A nanobody series against Xenopus Nodal homolog 2-A

The target was Nodal homolog 2-A from Xenopus laevis, a signalling protein of the TGF-beta family. The site consisted of largely hydrophobic strands and neighbouring loops bearing several charged side chains.

Target sequence, possibly a single domain of the protein: NQKTKNTIVMNTIPSRSVGKTLCRRVDMIVDFEKIEWGDRIVYPKRFNAYRCEGACPIPLNETFKPTNHAYIKSLVKLYDQEKVECSSCVPVKMSPLSMLLYEDGEVVLKHHEDMIVDECGCN

Starting nanobody (VHH): EVQLVESGGGVVQPGGSLRLSCAASGFTSSIFAMYWYRQAAGIERELIASIISEDKTYYVDSVKGRFTISRDNSENTMYLQMNSLRAEDTGLYYCTAKVFSAVTANGLTEYEYWGQGTLVTVSS

Modelled complex:
Amino acid sequence: NQKTKNTIVMNTIPSRSVGKTLCRRVDMIVDFEKIEWGDRIVYPKRFNAYRCEGACPIPLNETFKPTNHAYIKSLVKLYDQEKVECSSCVPVKMSPLSMLLYEDGEVVLKHHEDMIVDECGCN
Amino acid sequence: EVQLVESGGGVVQPGGSLRLSCAASGFTSSIFAMYWYRQAAGIERELIASIISEDKTYYVDSVKGRFTISRDNSENTMYLQMNSLRAEDTGLYYCTAKVFSAVTANGLTEYEYWGQGTLVTVSS
């Protein structure tokens, strides 16, 4: 039963996307040997940086941690689907990673900002 | 805590050999690197050799081929075998260690320990 665009405008047809996975944090293991940094990095050998994936519903709610701008954009998308793009599932809170590097015979401790996703959201 | 005690220094003729030892005690962490530094009179202290927990080694060019760093984990002791000694090798040799401990799931902090040094004199 294929609906035309005119039929859809009829009313508050429930916008029920299939049970798609909503925006969430998933594992992403970074192995320094595989990205060819293994000769420089003493520790860690690998870590879970995580990544964000999944659908962002329209309109957004607080579960997806939107900025006010993203929320308003999602409302504009609701009434005018052609005017704006959908929100993207992206990191909204991140943590640093401590790494031990090998430099000129020395082990050096360095802290790298924004290496690990703590929370995902829609913006 | 970690304590580092050097031994093996002394007086030797050019071309001779010495073996320095650094006995370490009090390790509570599995991640550390150990180093030999040398300080000659009037000169800044220099790193001459290092060995890390994965048995990777480093030597400054002036000692490469003549000095060998090693470690005996069963005795918790690091060694520096110094062969073909030269007058310019004279100096105070320090054993040092860096220990890294987890403070969060992805965060480390560093502790650094130094021995008192052992004197090596190469003179004809």

Numbering runs sequentially along each chain, with no antibody scheme. The structures were computed, and every change in binding described here was predicted rather than measured.

In the starting model, the binder's CDR3 lay against target Leu97, Ser98, Leu100, Val107, Leu109 and Ile116, and shared target Tyr43 with CDR1. CDR1, CDR2 and part of the framework surrounded the target's turn between Tyr102 and Val107, while CDR2 also reached target Val42 and Lys45. Each step made replacements in the best design so far, called the reference, and was compared with it.

Step 1. Lys56Arg in CDR2 scored level with the reference and was not kept. The lysine had only grazed target Asp39. Arginine preserves the positive charge and can pair with a carboxylate, but the variant could not be placed reliably, so there was no evidence that it did.

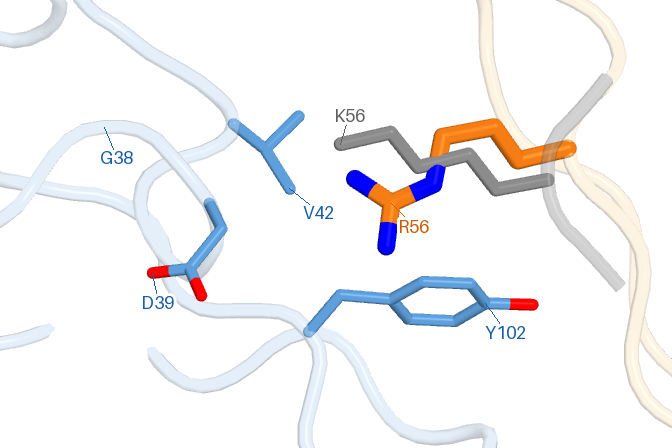
Lys56Arg near target Gly38, Asp39, Val42 and Tyr102, with the old side chain in gray, the new one in orange and target residues in blue. In every panel, a dashed line is a polar contact in that particular model; only those that persist from model to model count as bonds in the text.

Step 2. Ser50Val and Tyr58His, made together in CDR2, scored below the reference and were dropped. Ser50 had hydrogen-bonded to the backbone of target Gly105, and Tyr58 had rested against target Asp104 and Gly105. Valine has no hydroxyl to make that bond, but the new pose was uncertain, and this step could not divide the blame.

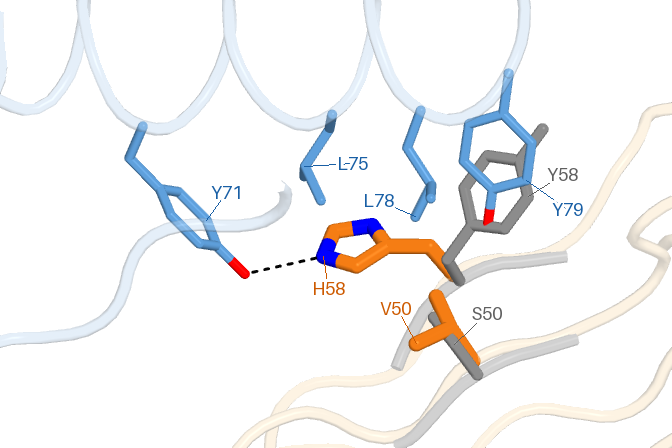
Ser50Val and Tyr58His, with the old binder superposed on the new pose and target Tyr71, Leu75, Leu78 and Tyr79 drawn.

Step 3. Lys98Tyr in CDR3 was inferior by the score, so the lysine stayed. It had formed a salt bridge with target Glu106, which a neutral ring cannot reproduce. Lost charge or added bulk may have been responsible, though the model gave no dependable position for the tyrosine.

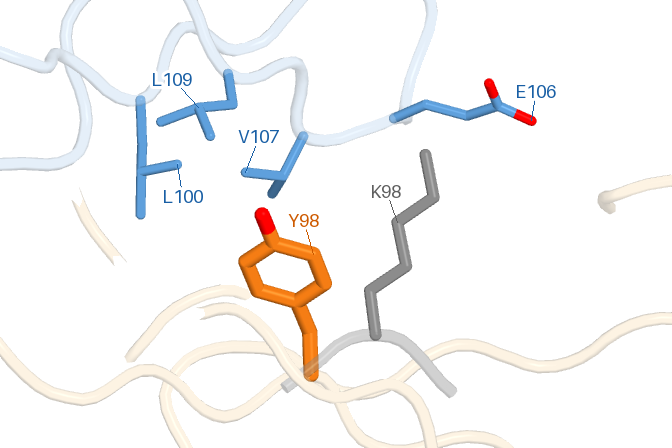
Lys98Tyr with target Leu100, Glu106, Val107 and Leu109.

Step 4. Combining Tyr58His in CDR2 with Gly107Asn in CDR3 left the score about the same, and neither was carried forward. His58 still lay against target Asp104 and Gly105, while Asn107 hydrogen-bonded to target Ser98, which the glycine had only brushed. Binder Phe32 gained packing against target Val42, Leu100 and Val107, but binder Ile31, Tyr37 and Leu47 lost their respective contacts with target Tyr43, Glu106 and Gly105. Gains and losses may have cancelled.

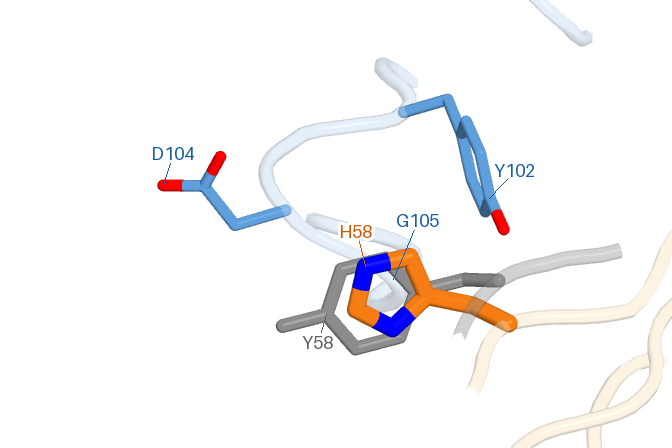
Tyr58His with target Tyr102, Asp104 and Gly105.

Step 5. On its own, Tyr58His scored below the reference and was set aside. The tyrosine had covered target Asp104 and Gly105, whereas the histidine variant had no trustworthy pose. Comparison with step 4 suggested that Gly107Asn had offset a cost of the histidine. It also meant that the decline in step 2 need not have come from Ser50Val.

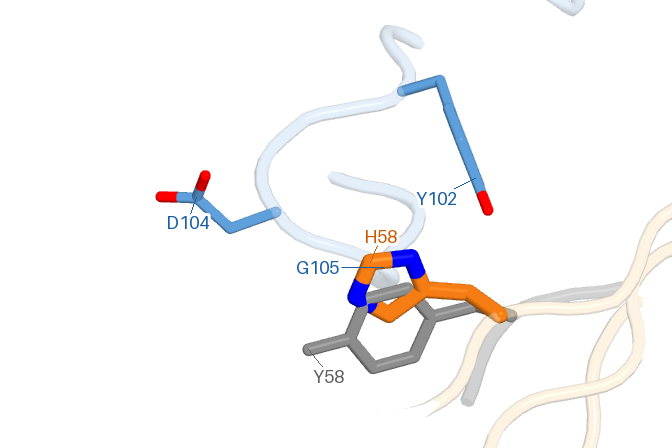
The single replacement Tyr58His beside target Tyr102, Asp104 and Gly105.

Step 6. Asn106Asp in CDR3 was inferior to the reference by the score and was discarded. The asparagine had packed against target Leu97 and Ile116, with its backbone hydrogen-bonded to that of target Ser98. Aspartate is almost the same shape, so the likely cost was a negative charge beside hydrophobic side chains, although the new pose was too uncertain to confirm this.

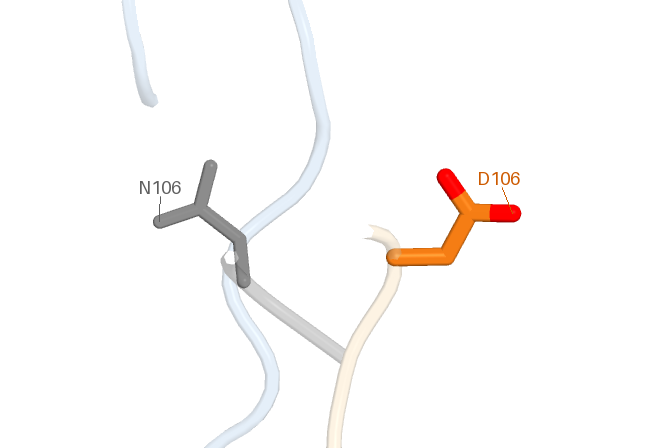
Asn106Asp, with the old binder superposed on the new pose.

Step 7. Thr57His in CDR2 made no real difference to the score, and the threonine remained. Both residues merely skimmed target Tyr102. Binder Phe32 picked up target Val42, Tyr43 and Leu100, while binder Ile31 and Ala33 let go of target Tyr43 and Val107, apparently an even exchange within CDR1.

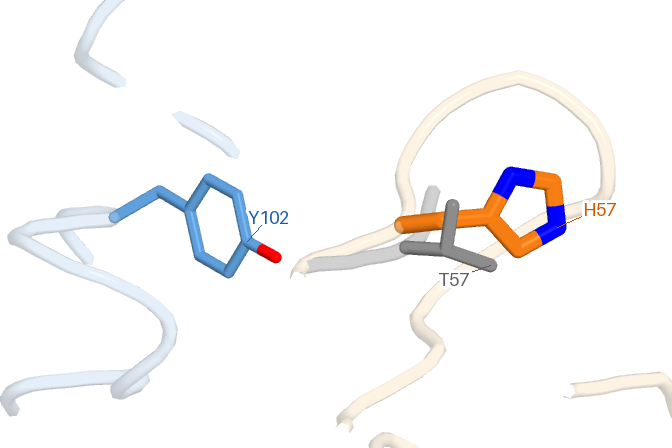
Thr57His beside target Tyr102.

Step 8. Glu54Asp in CDR2 together with Ser101Tyr in CDR3 scored above the starting design, and this variant became the reference. The shorter Asp54 kept the salt bridge that glutamate had made with target Lys45. Neither serine nor tyrosine at binder position 101 touched the target consistently. The contacts therefore did not explain the gain, and neither replacement could be credited alone.

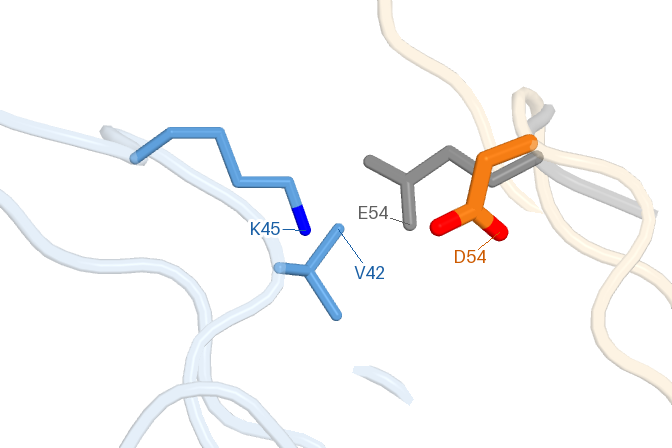
Glu54Asp with target Val42 and Lys45.

Step 9. Thr57Val scored on a par with the new reference and was not adopted. Valine has threonine's branched shape with a methyl in place of the hydroxyl, and it made the same marginal contact with target Tyr102. Taken with the histidine result, this suggested that the side chain contributed little.

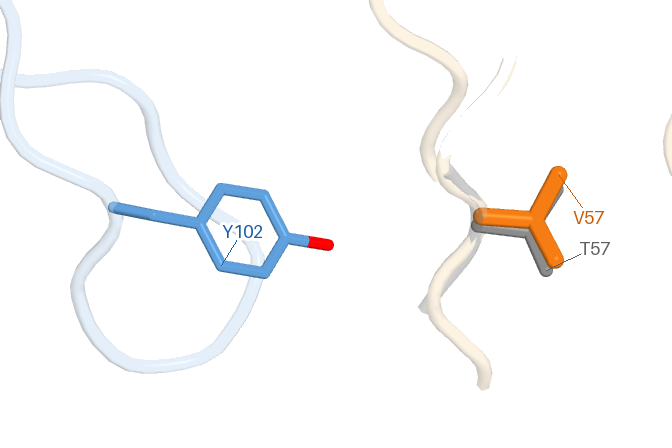
Thr57Val beside target Tyr102.

Step 10. Ala102Gln in CDR3 was slightly superior by the score and joined the reference. Alanine had made no persistent contact, whereas the longer glutamine hydrogen-bonded to target Tyr43. An amide is a suitable partner for a tyrosine, and the added bond plausibly accounted for the small gain.

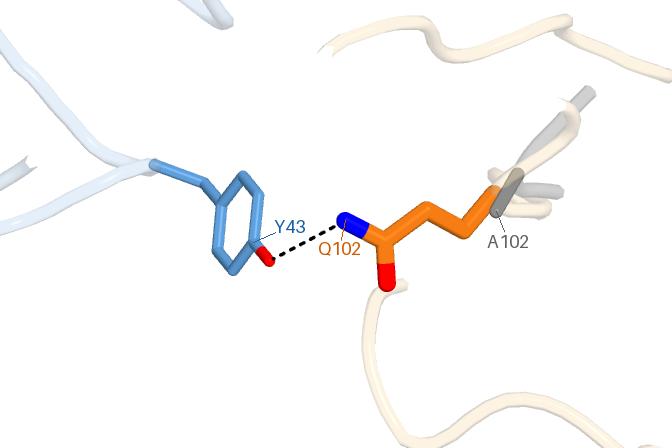
Ala102Gln with target Tyr43.

Step 11. With Asn106Tyr the score was essentially unchanged, so the asparagine was retained. Tyrosine preserved the packing against target Leu97 and Ile116 and the backbone bond to Ser98. It also reached target Phe47 and hydrogen-bonded to the backbone of target Asn48, with no evident benefit. That a much larger neutral residue was tolerated supported charge as the problem with aspartate.

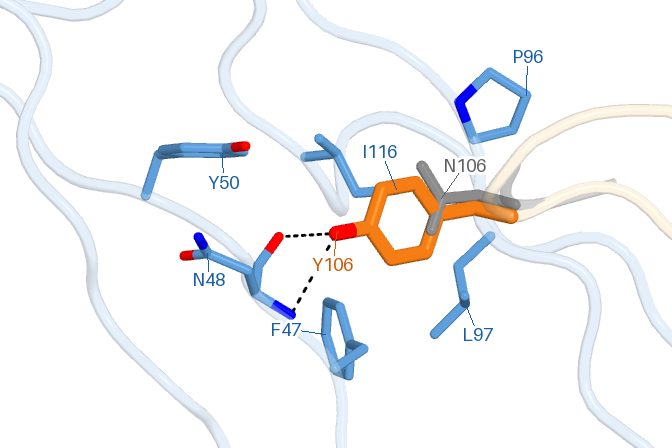
Asn106Tyr among target Phe47, Asn48, Tyr50, Pro96, Leu97 and Ile116.

Step 12. Lys56Leu scored neither clearly above nor below the reference and was not kept. In this reference, the lysine hydrogen-bonded to the backbone of target Asp39 and lay against target Tyr102. Leucine kept only the packing, and binder Ile52 shifted from target Val42 to Val107. The charge and hydrogen bond thus appeared dispensable.

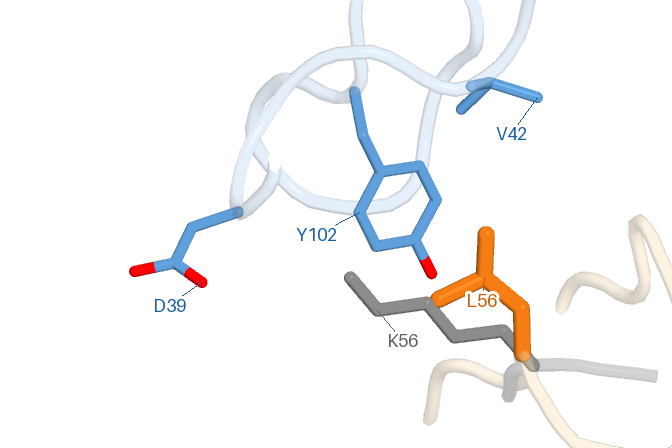
Lys56Leu with target Asp39, Val42 and Tyr102.

Step 13. Gly107Leu in CDR3 was superior by the score and gave a new reference. Glycine had scarcely reached target Ser98, whereas leucine packed against target Pro96, although binder Asn106 lost its contact with target Leu97. The proline ring offers a nonpolar surface well suited to leucine, and covering it probably helped. Replacing a glycine may also have made the loop less flexible.

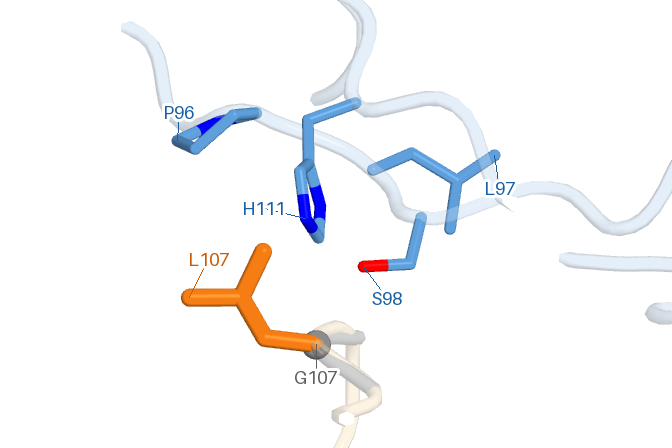
Gly107Leu with target Pro96, Leu97, Ser98 and His111.

Step 14. Tyr58Ser roughly matched the reference in score, and the tyrosine stayed. Its packing against target Asp104 and Gly105 gave way to glancing contacts between serine and target Tyr102 and Gly105. Binder Tyr37 also lost its hydrogen bond to target Glu106, and binder Leu47 its contact with target Gly105. The contacts did not explain why these losses were tolerated. Although the reference had changed since step 5, the result argued against blaming histidine's penalty simply on its smaller size.

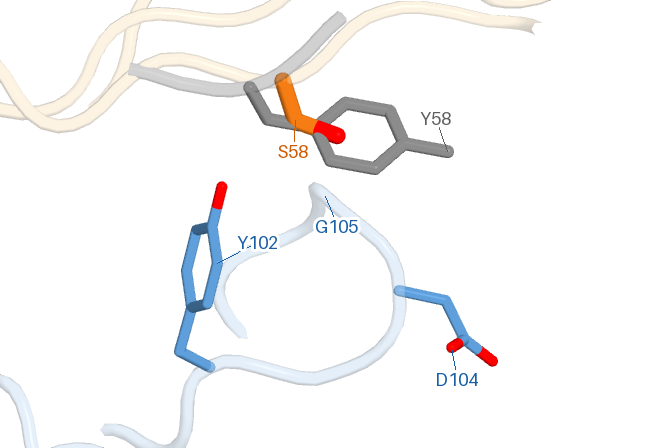
Tyr58Ser with target Tyr102, Asp104 and Gly105.

Step 15. Ile52Phe in CDR2 was about equivalent by the score and was not taken up. Isoleucine had touched target Val42 and Tyr102, while phenylalanine touched target Val42 and Val107. Binder Asn106 regained target Leu97 and binder Leu107 reached target His111, but binder Lys56 lost target Asp39 and Tyr102. The larger hydrophobic residue seemed to redistribute contacts without a net advantage.

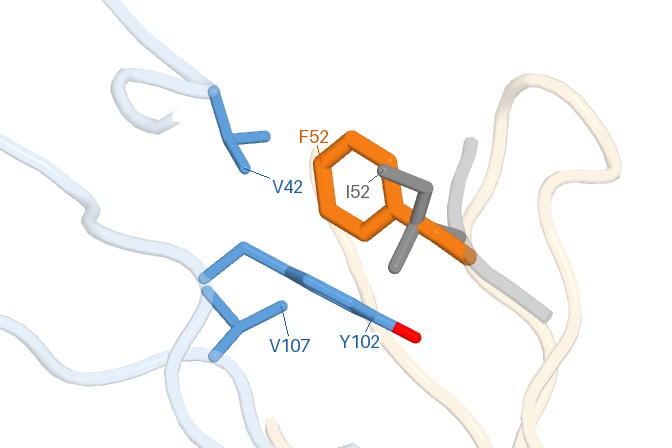
Ile52Phe with target Val42, Tyr102 and Val107.

The best design of the series was that of step 13, carrying Glu54Asp, Ser101Tyr, Ala102Gln and Gly107Leu. It scored far above the start, and its interface was predicted with moderate confidence.

Final sequence: EVQLVESGGGVVQPGGSLRLSCAASGFTSSIFAMYWYRQAAGIERELIASIISDDKTYYVDSVKGRFTISRDNSENTMYLQMNSLRAEDTGLYYCTAKVFYQVTANLLTEYEYWGQGTLVTVSS

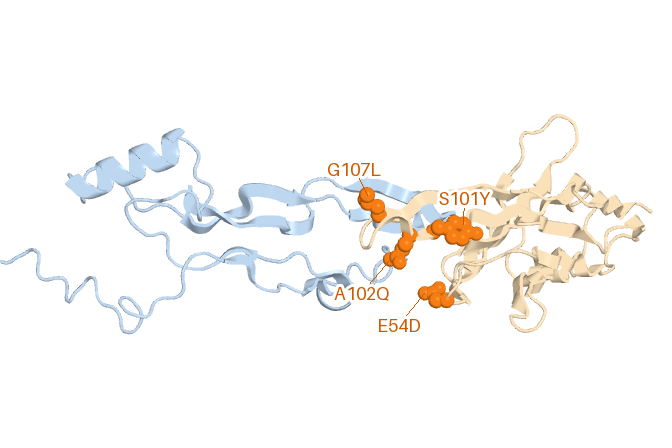
The final complex, with the target in pale blue, the binder in pale orange and the side chains that differ from the start as orange spheres.

The predictions favored a binder whose CDR3 covered the target's strands with hydrophobic side chains. Binder Phe100 lay on target Leu100 and Val107, binder Leu108 on target Tyr43, Ser98, Leu100 and Leu109, and binder Leu107 on target Pro96. The backbones of binder residues 106 and 108 hydrogen-bonded to target Ser98, and binder Gln102 added a modestly useful bond to target Tyr43. Around the target's Gly105 to Val107, binder Tyr35, Tyr37 and Ser50 supplied hydroxyl groups for hydrogen bonds. These three, like Phe100 and Leu108, were never varied alone, so their importance rested on the modelled contacts.

The predictions also favored keeping binder Asp54 and Tyr101 as a pair, and lysine over tyrosine at position 98. Neither preference could safely be assigned to a salt bridge: in the final model Asp54 was not among the contacts, and Lys98 bonded to the backbone of target Val107. The other binder replacements to avoid were aspartate at 106, where neutral residues of different sizes served, and histidine at 58, whether alone or with valine at 50. Binder position 52 accepted either hydrophobic residue tried, and positions 56 and 57 tolerated varied side chains with little change in predicted binding.